The target was a carrier domain-containing protein from Gammaproteobacteria, possibly a single domain of it, with the sequence: MGLDAVEFIISIEKHYSITLPDEDLEGLAVVGNFVVYVANACEMQNGNEIEFEEVYETVKCFLYRDFNIPANEINLKSHFVNDLGMG

The starting binder was a 125-residue nanobody, numbered here sequentially rather than by an antibody scheme: QVQLVESGGGSVQAGGSLRLSCAASGSTLSDYTVGWFRQAPGKEREGVAALIVKYDFAYYADSVKGRFTVSLDNAKNTVYLQMNSLKPEDTALYYCAADLRNRPQFFDDKRYDYWGQGTQVTVSA

Modelled complex:
Amino acid sequence: MGLDAVEFIISIEKHYSITLPDEDLEGLAVVGNFVVYVANACEMQNGNEIEFEEVYETVKCFLYRDFNIPANEINLKSHFVNDLGMG
Amino acid sequence: QVQLVESGGGSVQAGGSLRLSCAASGSTLSDYTVGWFRQAPGKEREGVAALIVKYDFAYYADSVKGRFTVSLDNAKNTVYLQMNSLKPEDTALYYCAADLRNRPQFFDDKRYDYWGQGTQVTVSA
């Protein structure tokens, strides 16, 4: 996991007050799979039932804000490293 | 209100393939999440795959990832579950279901309002 990916994960963890263990992040290099995992972590860890689209919009917002990746270049099938360059 | 009818079930030997169909009527599937569930005898119903139709995004249970693929034929208002490299453990009654709210708990069957009748898949060793 590159430095950009670590910084991004930490931002998400802080935003939702959750923990995303490195072991669980293996195989979550695709945006849509990551969104699902984060939403489930919010419910499991904090009892916060959160909608898929809310997490997806937060992910897109952080990718633009912190990594200058335009929202129109992001879709749920995007690979963080291969498609979005966060390696 | 959407109505769902599954088809394409049958018997195959291990290693074989089947394609299940979930044909929808009454509404287009464009705003729905379509989930595929299965229930083996004596077991609880479990989620297998889901498609958020609006985003063309599929999510899979770990047990079927890499072997099963879900897709949409929008013109036919039909979702498919392509099942490859089938194992005896895949033997079950398979259901499709639809959820208008697109909730991320794709495999929580209590979140789905509309259900098909099921189609049997039997995989022999």

The site on the target comprised Gly32, Asn33, Val36, Ala39, Asn40, Glu43, Met44, Phe52 and Glu53 in helices, and Glu49, Ile50, Glu51 and Leu76 in loops. It thus set a hydrophobic patch beside a cluster of glutamates, and the nanobody met it with CDR2 and CDR3. All structures and binding outcomes described here were computed, not measured.

The first design introduced Y55I in CDR2, where the tyrosine lay against the target's Phe52, Tyr56 and Leu76. It scored below the starting nanobody, which remained the running best. No reliable pose emerged, suggesting that a branched aliphatic side chain could not stand in for the ring and its hydroxyl.

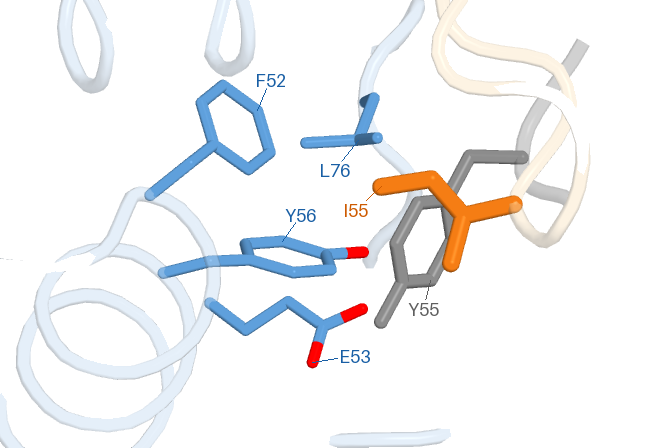
Y55I, with the old side chain in gray, the new one in orange and the target's Phe52, Glu53, Tyr56 and Leu76 in blue. Dashes in these pictures mark polar contacts in a single prediction; some don't hold up in repeat predictions, and the text doesn't count them.

F106Y added a hydroxyl to a CDR3 ring that contacted the target's Val36 and Phe52. The mutation was predicted to improve binding and was carried forward into the running best. Tyr106 retained only Val36, and the binder's Gln105 lost its hydrogen bond to Glu43, so the contacts did not account for the gain.

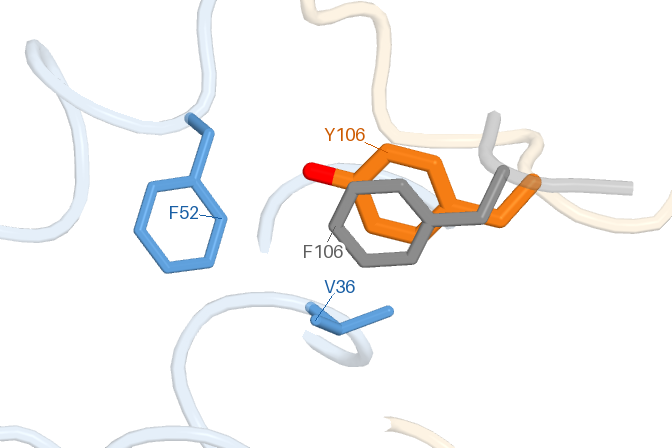
F106Y beside the target's Val36 and Phe52.

Y106V then exchanged that tyrosine, resting on Val36, for a small branched residue. This design was inferior by the score. Val106 made no lasting contact, although the binder's Tyr59 reached Asn33 and Gln105 regained its bond to Glu43. Valine was probably too short to reach the helix.

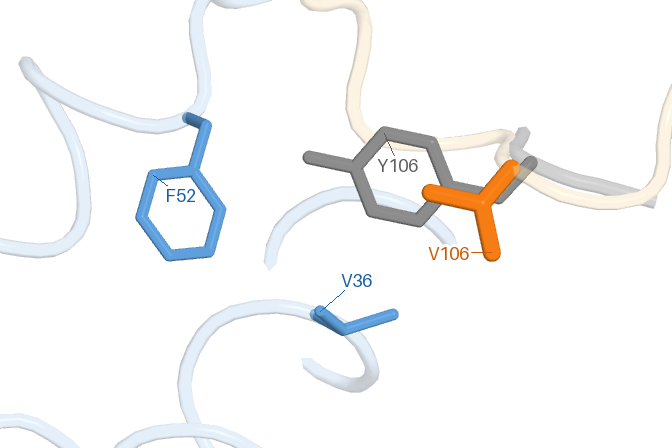
Y106V with the target's Val36 and Phe52.

The next design combined Y55S and Y59F in CDR2 with N102S and R111K in CDR3. In the running best, Tyr55 touched the target's Phe52, Tyr56 and Leu76 and hydrogen-bonded to Glu53, while Tyr59 lay on Val36, Asn102 lay on Phe52, and Arg111 formed salt bridges with Glu43 and Glu49. The combination was a far better predicted binder, and all four mutations were kept. Ser55 preserved the Phe52 contact and the Glu53 bond, Phe59 and Lys111 kept their predecessors' partners, and Ser102 had no stable contact. Elsewhere in the binder, Lys54 gained Glu53 and Phe57 gained Val36 and Phe52. A smaller residue at 55 may have let Phe57 settle onto the hydrophobic patch, but no single mutation could be credited.

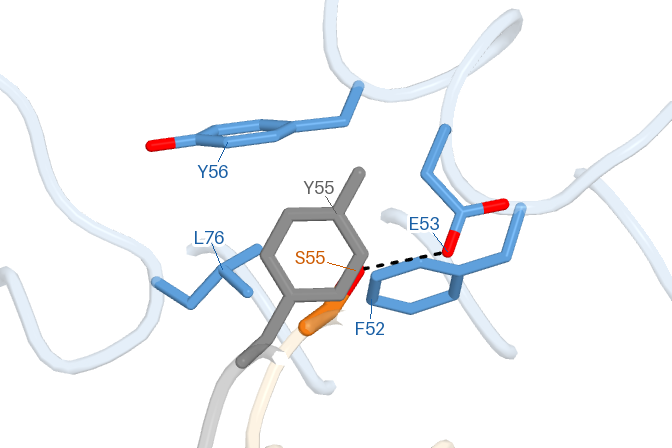
Y55S among the target's Phe52, Glu53, Tyr56 and Leu76.

Y106R placed a positive charge where the tyrosine now covered the target's Val36 and Ala39. It was predicted to be strongly deleterious. Arg106 touched Asn40 instead, the binder's Pro104 moved from Glu43 and Glu49 to Phe52, and Gln105 lost a hydrogen bond to the Asn40 backbone. A new salt bridge from Arg103 to Glu49 did not compensate. Acidic as the target was, this part of it appeared to favor a ring over a charge.

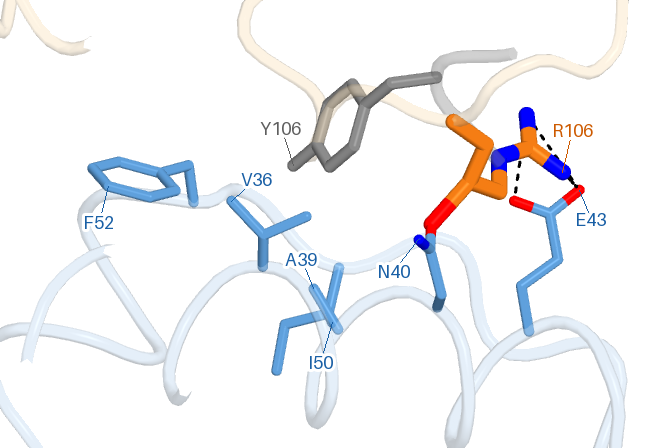
Y106R with the target's Val36, Ala39, Asn40, Glu43, Ile50 and Phe52.

F57Y, R103K, Y106K and K111R were introduced together. Phe57 had been nestled among the target's Gly32, Asn33, Val36, Phe52 and Leu76, Arg103 lay along Glu49, Tyr106 covered Val36 and Ala39, and Lys111 paired with Glu43 and Glu49. The design scored far below the running best and could not be placed with confidence. Added polarity at 57 and 106, both facing nonpolar surface, was a plausible cause, though the four effects were inseparable.

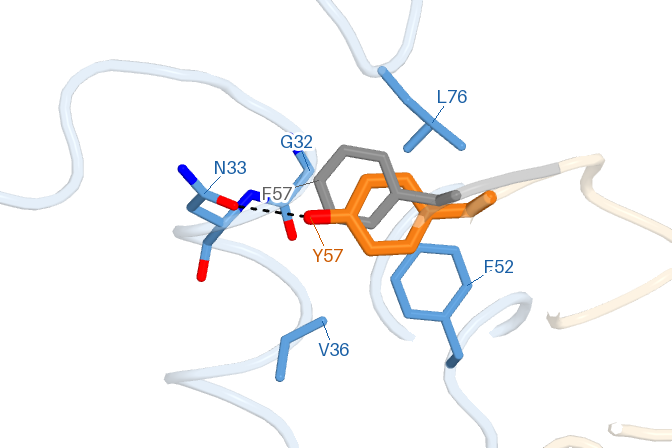
F57Y surrounded by the target's Gly32, Asn33, Val36, Phe52 and Leu76.

R103Y replaced the CDR3 arginine that lay along the target's Glu49. It was predicted to impair binding severely. Tyr103 settled on Ile50 and Glu51, and the binder's Ser102 gained hydrogen bonds to the Phe52 backbone and Glu53. Pro104, however, traded Glu49 for Asn40, and Lys111 lost its salt bridge to Glu43. Removing a positive charge beside the glutamates probably cost more than the new contacts returned.

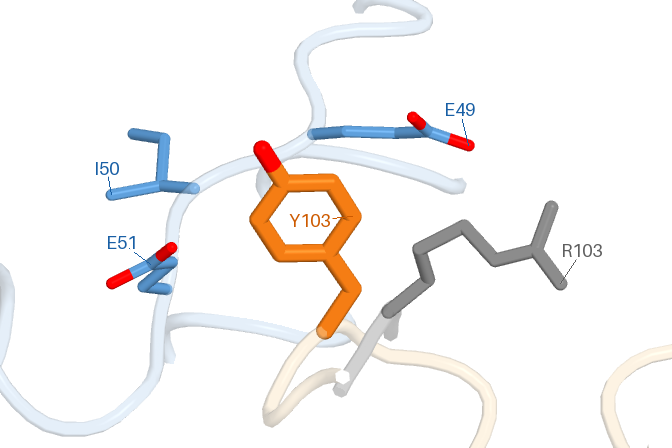
R103Y next to the target's Glu49, Ile50 and Glu51.

F57H altered only the CDR2 ring held among the target's Gly32, Asn33, Val36, Phe52 and Leu76. The result was a much poorer predicted binder, with no dependable pose. Histidine is aromatic but smaller and more polar than phenylalanine, and it presumably suited this largely hydrophobic surface badly.

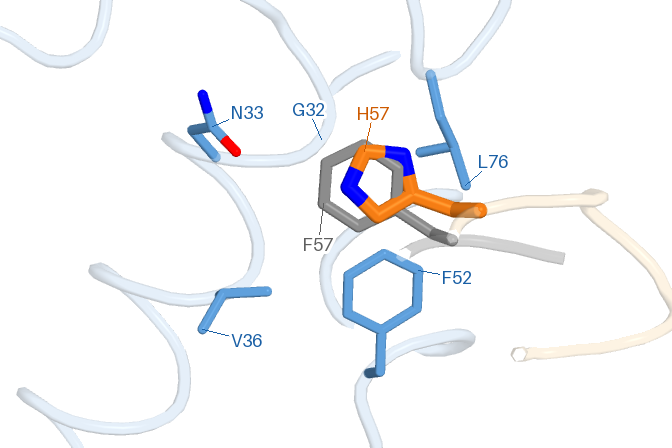
F57H with the target's Gly32, Asn33, Val36, Phe52 and Leu76.

Another design carried I52L, F57N, P104M and Y106W. The binder's Ile52 had touched the target's Phe52, Phe57 had occupied the hydrophobic patch, Pro104 had contacted Ala39, Glu43 and Glu49, and Tyr106 had covered Val36 and Ala39. By the score it was far inferior, and its position on the target was uncertain. A polar residue at 57 might alone have sufficed, as histidine had, so little could be concluded about the other three mutations.

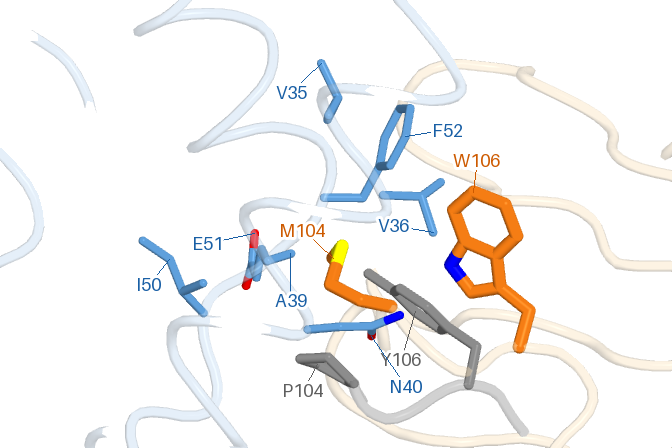
P104M and Y106W with the target's Val35, Val36, Ala39, Asn40, Ile50, Glu51 and Phe52.

Y106I offered an aliphatic side chain in place of the ring on the target's Val36 and Ala39. It scored far below the running best and yielded no credible pose. Taken with valine and arginine, this implied that position 106 depended on a flat aromatic face and that hydrophobicity alone was insufficient.

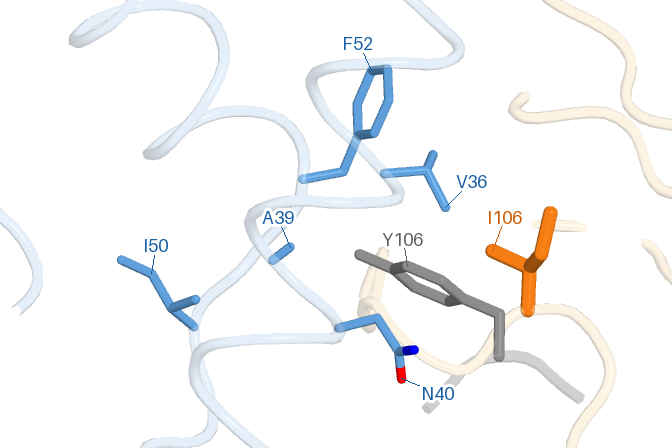
Y106I near the target's Val36, Ala39, Asn40, Ile50 and Phe52.

I52L, S55D, F57L and Y106R were then combined. Ile52 and Ser55 had both touched the target's Phe52, with the serine also bonded to Glu53, while Phe57 and Tyr106 had supplied rings on Val36 and its neighbors. The set was predicted to be highly deleterious, and no convincing complex formed. It removed both rings and put an acid beside a glutamate, and Y106R had already been damaging alone.

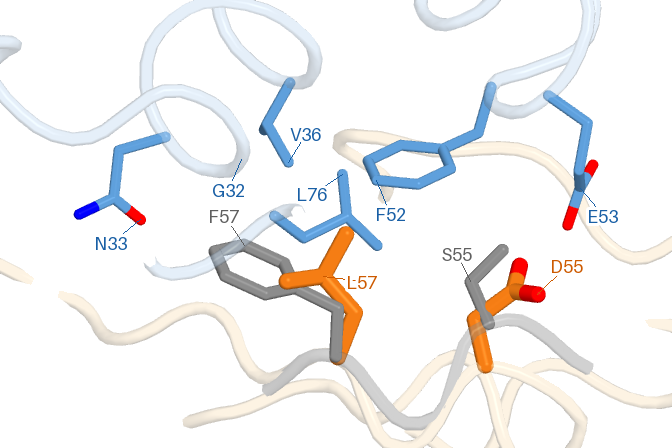
F57L and S55D, laid onto the earlier design's pose, with the target's Gly32, Asn33, Val36, Phe52, Glu53 and Leu76.

D99N neutralized a CDR3 aspartate that had no persistent contact with the target. This design was superior by the score and became the running best. Asn99 likewise stayed clear of the target, but the binder's Arg101 gained a salt bridge to Glu51 and Ser102 gained hydrogen bonds to the Phe52 backbone. Contacts from Lys54 to Glu53 and from Gln105 to Met44 were lost. The effect seemed indirect: removing the charge may have eased repulsion from the acidic target or let the loop rearrange.

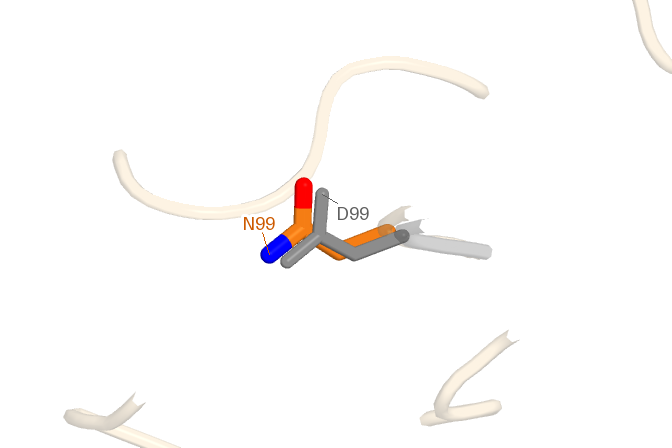
D99N, with no target residue close enough to be drawn.

S55D was next made alone, replacing the serine that touched the target's Phe52 and hydrogen-bonded to Glu53. It was predicted to impair binding greatly. Asp55 touched Leu76 and sat close to the like charge of Glu53. The binder's Phe57 lost Val36 and Phe52, and Arg101 lost its salt bridge, although Gln105 regained Met44. Repulsion from Glu53 probably displaced CDR2 from the hydrophobic patch.

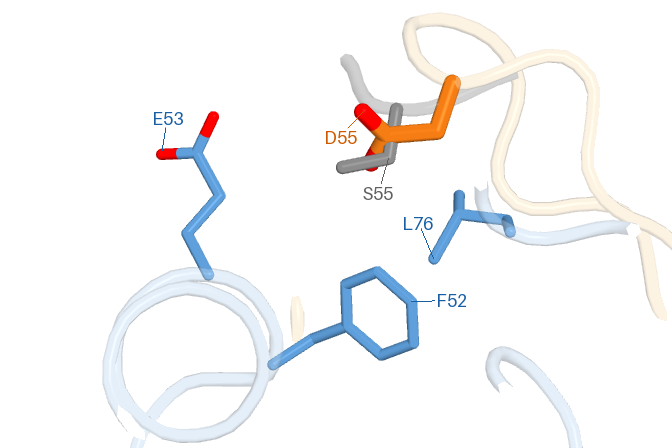
S55D beside the target's Phe52, Glu53 and Leu76.

S102D, Q105E, Y106R and K111S together altered much of CDR3. Ser102 had hydrogen-bonded to the target's Phe52 backbone and Glu53, and Gln105 to the Asn40 backbone and Glu43. Tyr106 had lain on Val36, Ala39 and Asn40, bonding to the last through its own backbone, and Lys111 had paired with Glu43 and Glu49. The design was a far poorer predicted binder and lacked a trustworthy pose. Two new acids facing glutamates, the missing lysine and the missing ring could each have contributed.

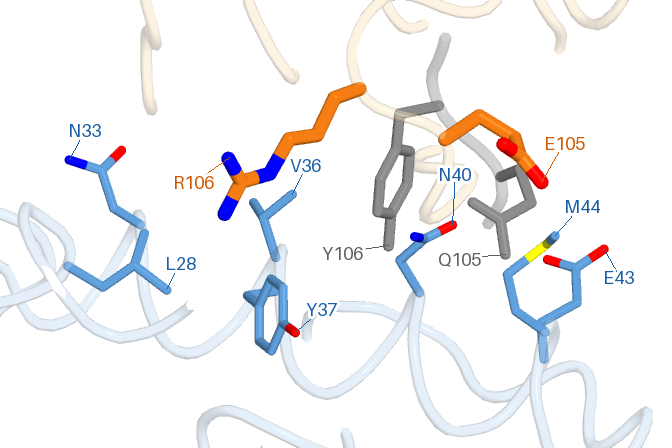
Y106R and Q105E with the target's Leu28, Asn33, Val36, Tyr37, Asn40, Glu43 and Met44.

P104A trimmed the CDR3 proline that contacted the target's Ala39, Asn40, Glu43 and Glu49. It scored far below the running best. Ala104 reached only Ala39 and Asn40, and the hydrogen bonds from Gln105 to Glu43 and from the Tyr106 backbone to Asn40 disappeared, despite gains by Arg103 with Glu49 and Gln105 with Met44. The proline ring likely both filled space and held the loop in shape for its neighbors.

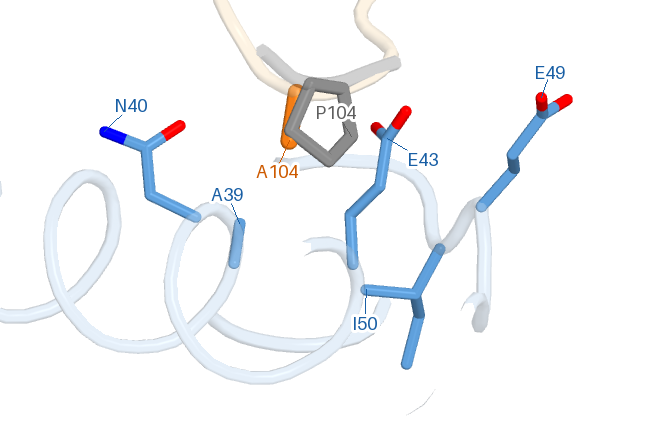
P104A with the target's Ala39, Asn40, Glu43, Glu49 and Ile50.

R101K exchanged one basic residue for another, at a CDR3 position where arginine lay against the target's Glu51 and formed a salt bridge with it. The mutation was predicted to be roughly neutral and was not adopted. Lys101 kept the contact without the salt bridge, suggesting that this particular pairing mattered little while a positive charge remained nearby.

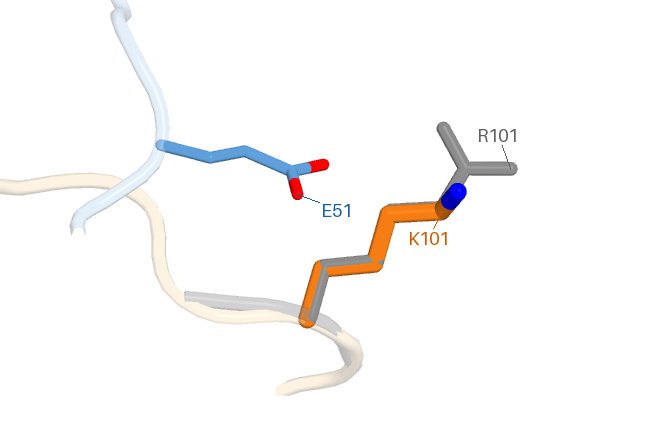
R101K next to the target's Glu51.

The best design overall was therefore the one that added D99N to Y55S, Y59F, N102S, F106Y and R111K. It scored far above the starting nanobody and had a confidently predicted interface. Its sequence was: QVQLVESGGGSVQAGGSLRLSCAASGSTLSDYTVGWFRQAPGKEREGVAALIVKSDFAFYADSVKGRFTVSLDNAKNTVYLQMNSLKPEDTALYYCAANLRSRPQYFDDKKYDYWGQGTQVTVSA

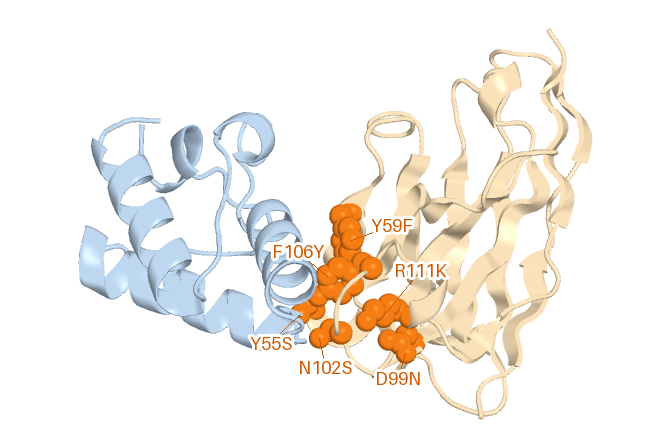
The whole final complex, with the target in pale blue, the binder in pale orange and the side chains that differ from the start as orange spheres.

For this target, the predictions favored two aromatic anchors: Phe57 on the patch formed by Gly32, Asn33, Val36, Phe52 and Leu76, and Tyr106 on Val36, Ala39 and Asn40. The binder's Ile52 and Phe59 extended this nonpolar face, and Pro104 appeared to brace CDR3. Around that core, the favored design presented uncharged hydrogen-bonding residues, with Ser55 and Ser102 toward Glu53, Ser102 also toward the Phe52 backbone, and Gln105 toward Asn40 and Glu43. Basic residues met the glutamates, with Arg103 by Glu49 and Glu51, Lys111 by Glu43 and Glu49, and either arginine or lysine at 101 by Glu51. The predictions argued against polar replacements at 57, aliphatic or basic residues at 106, isoleucine at 55, and the loss of Pro104 or Arg103. They also disfavored acidic residues on the binder, clearly at 55 and even at 99, which made no steady contact with the target.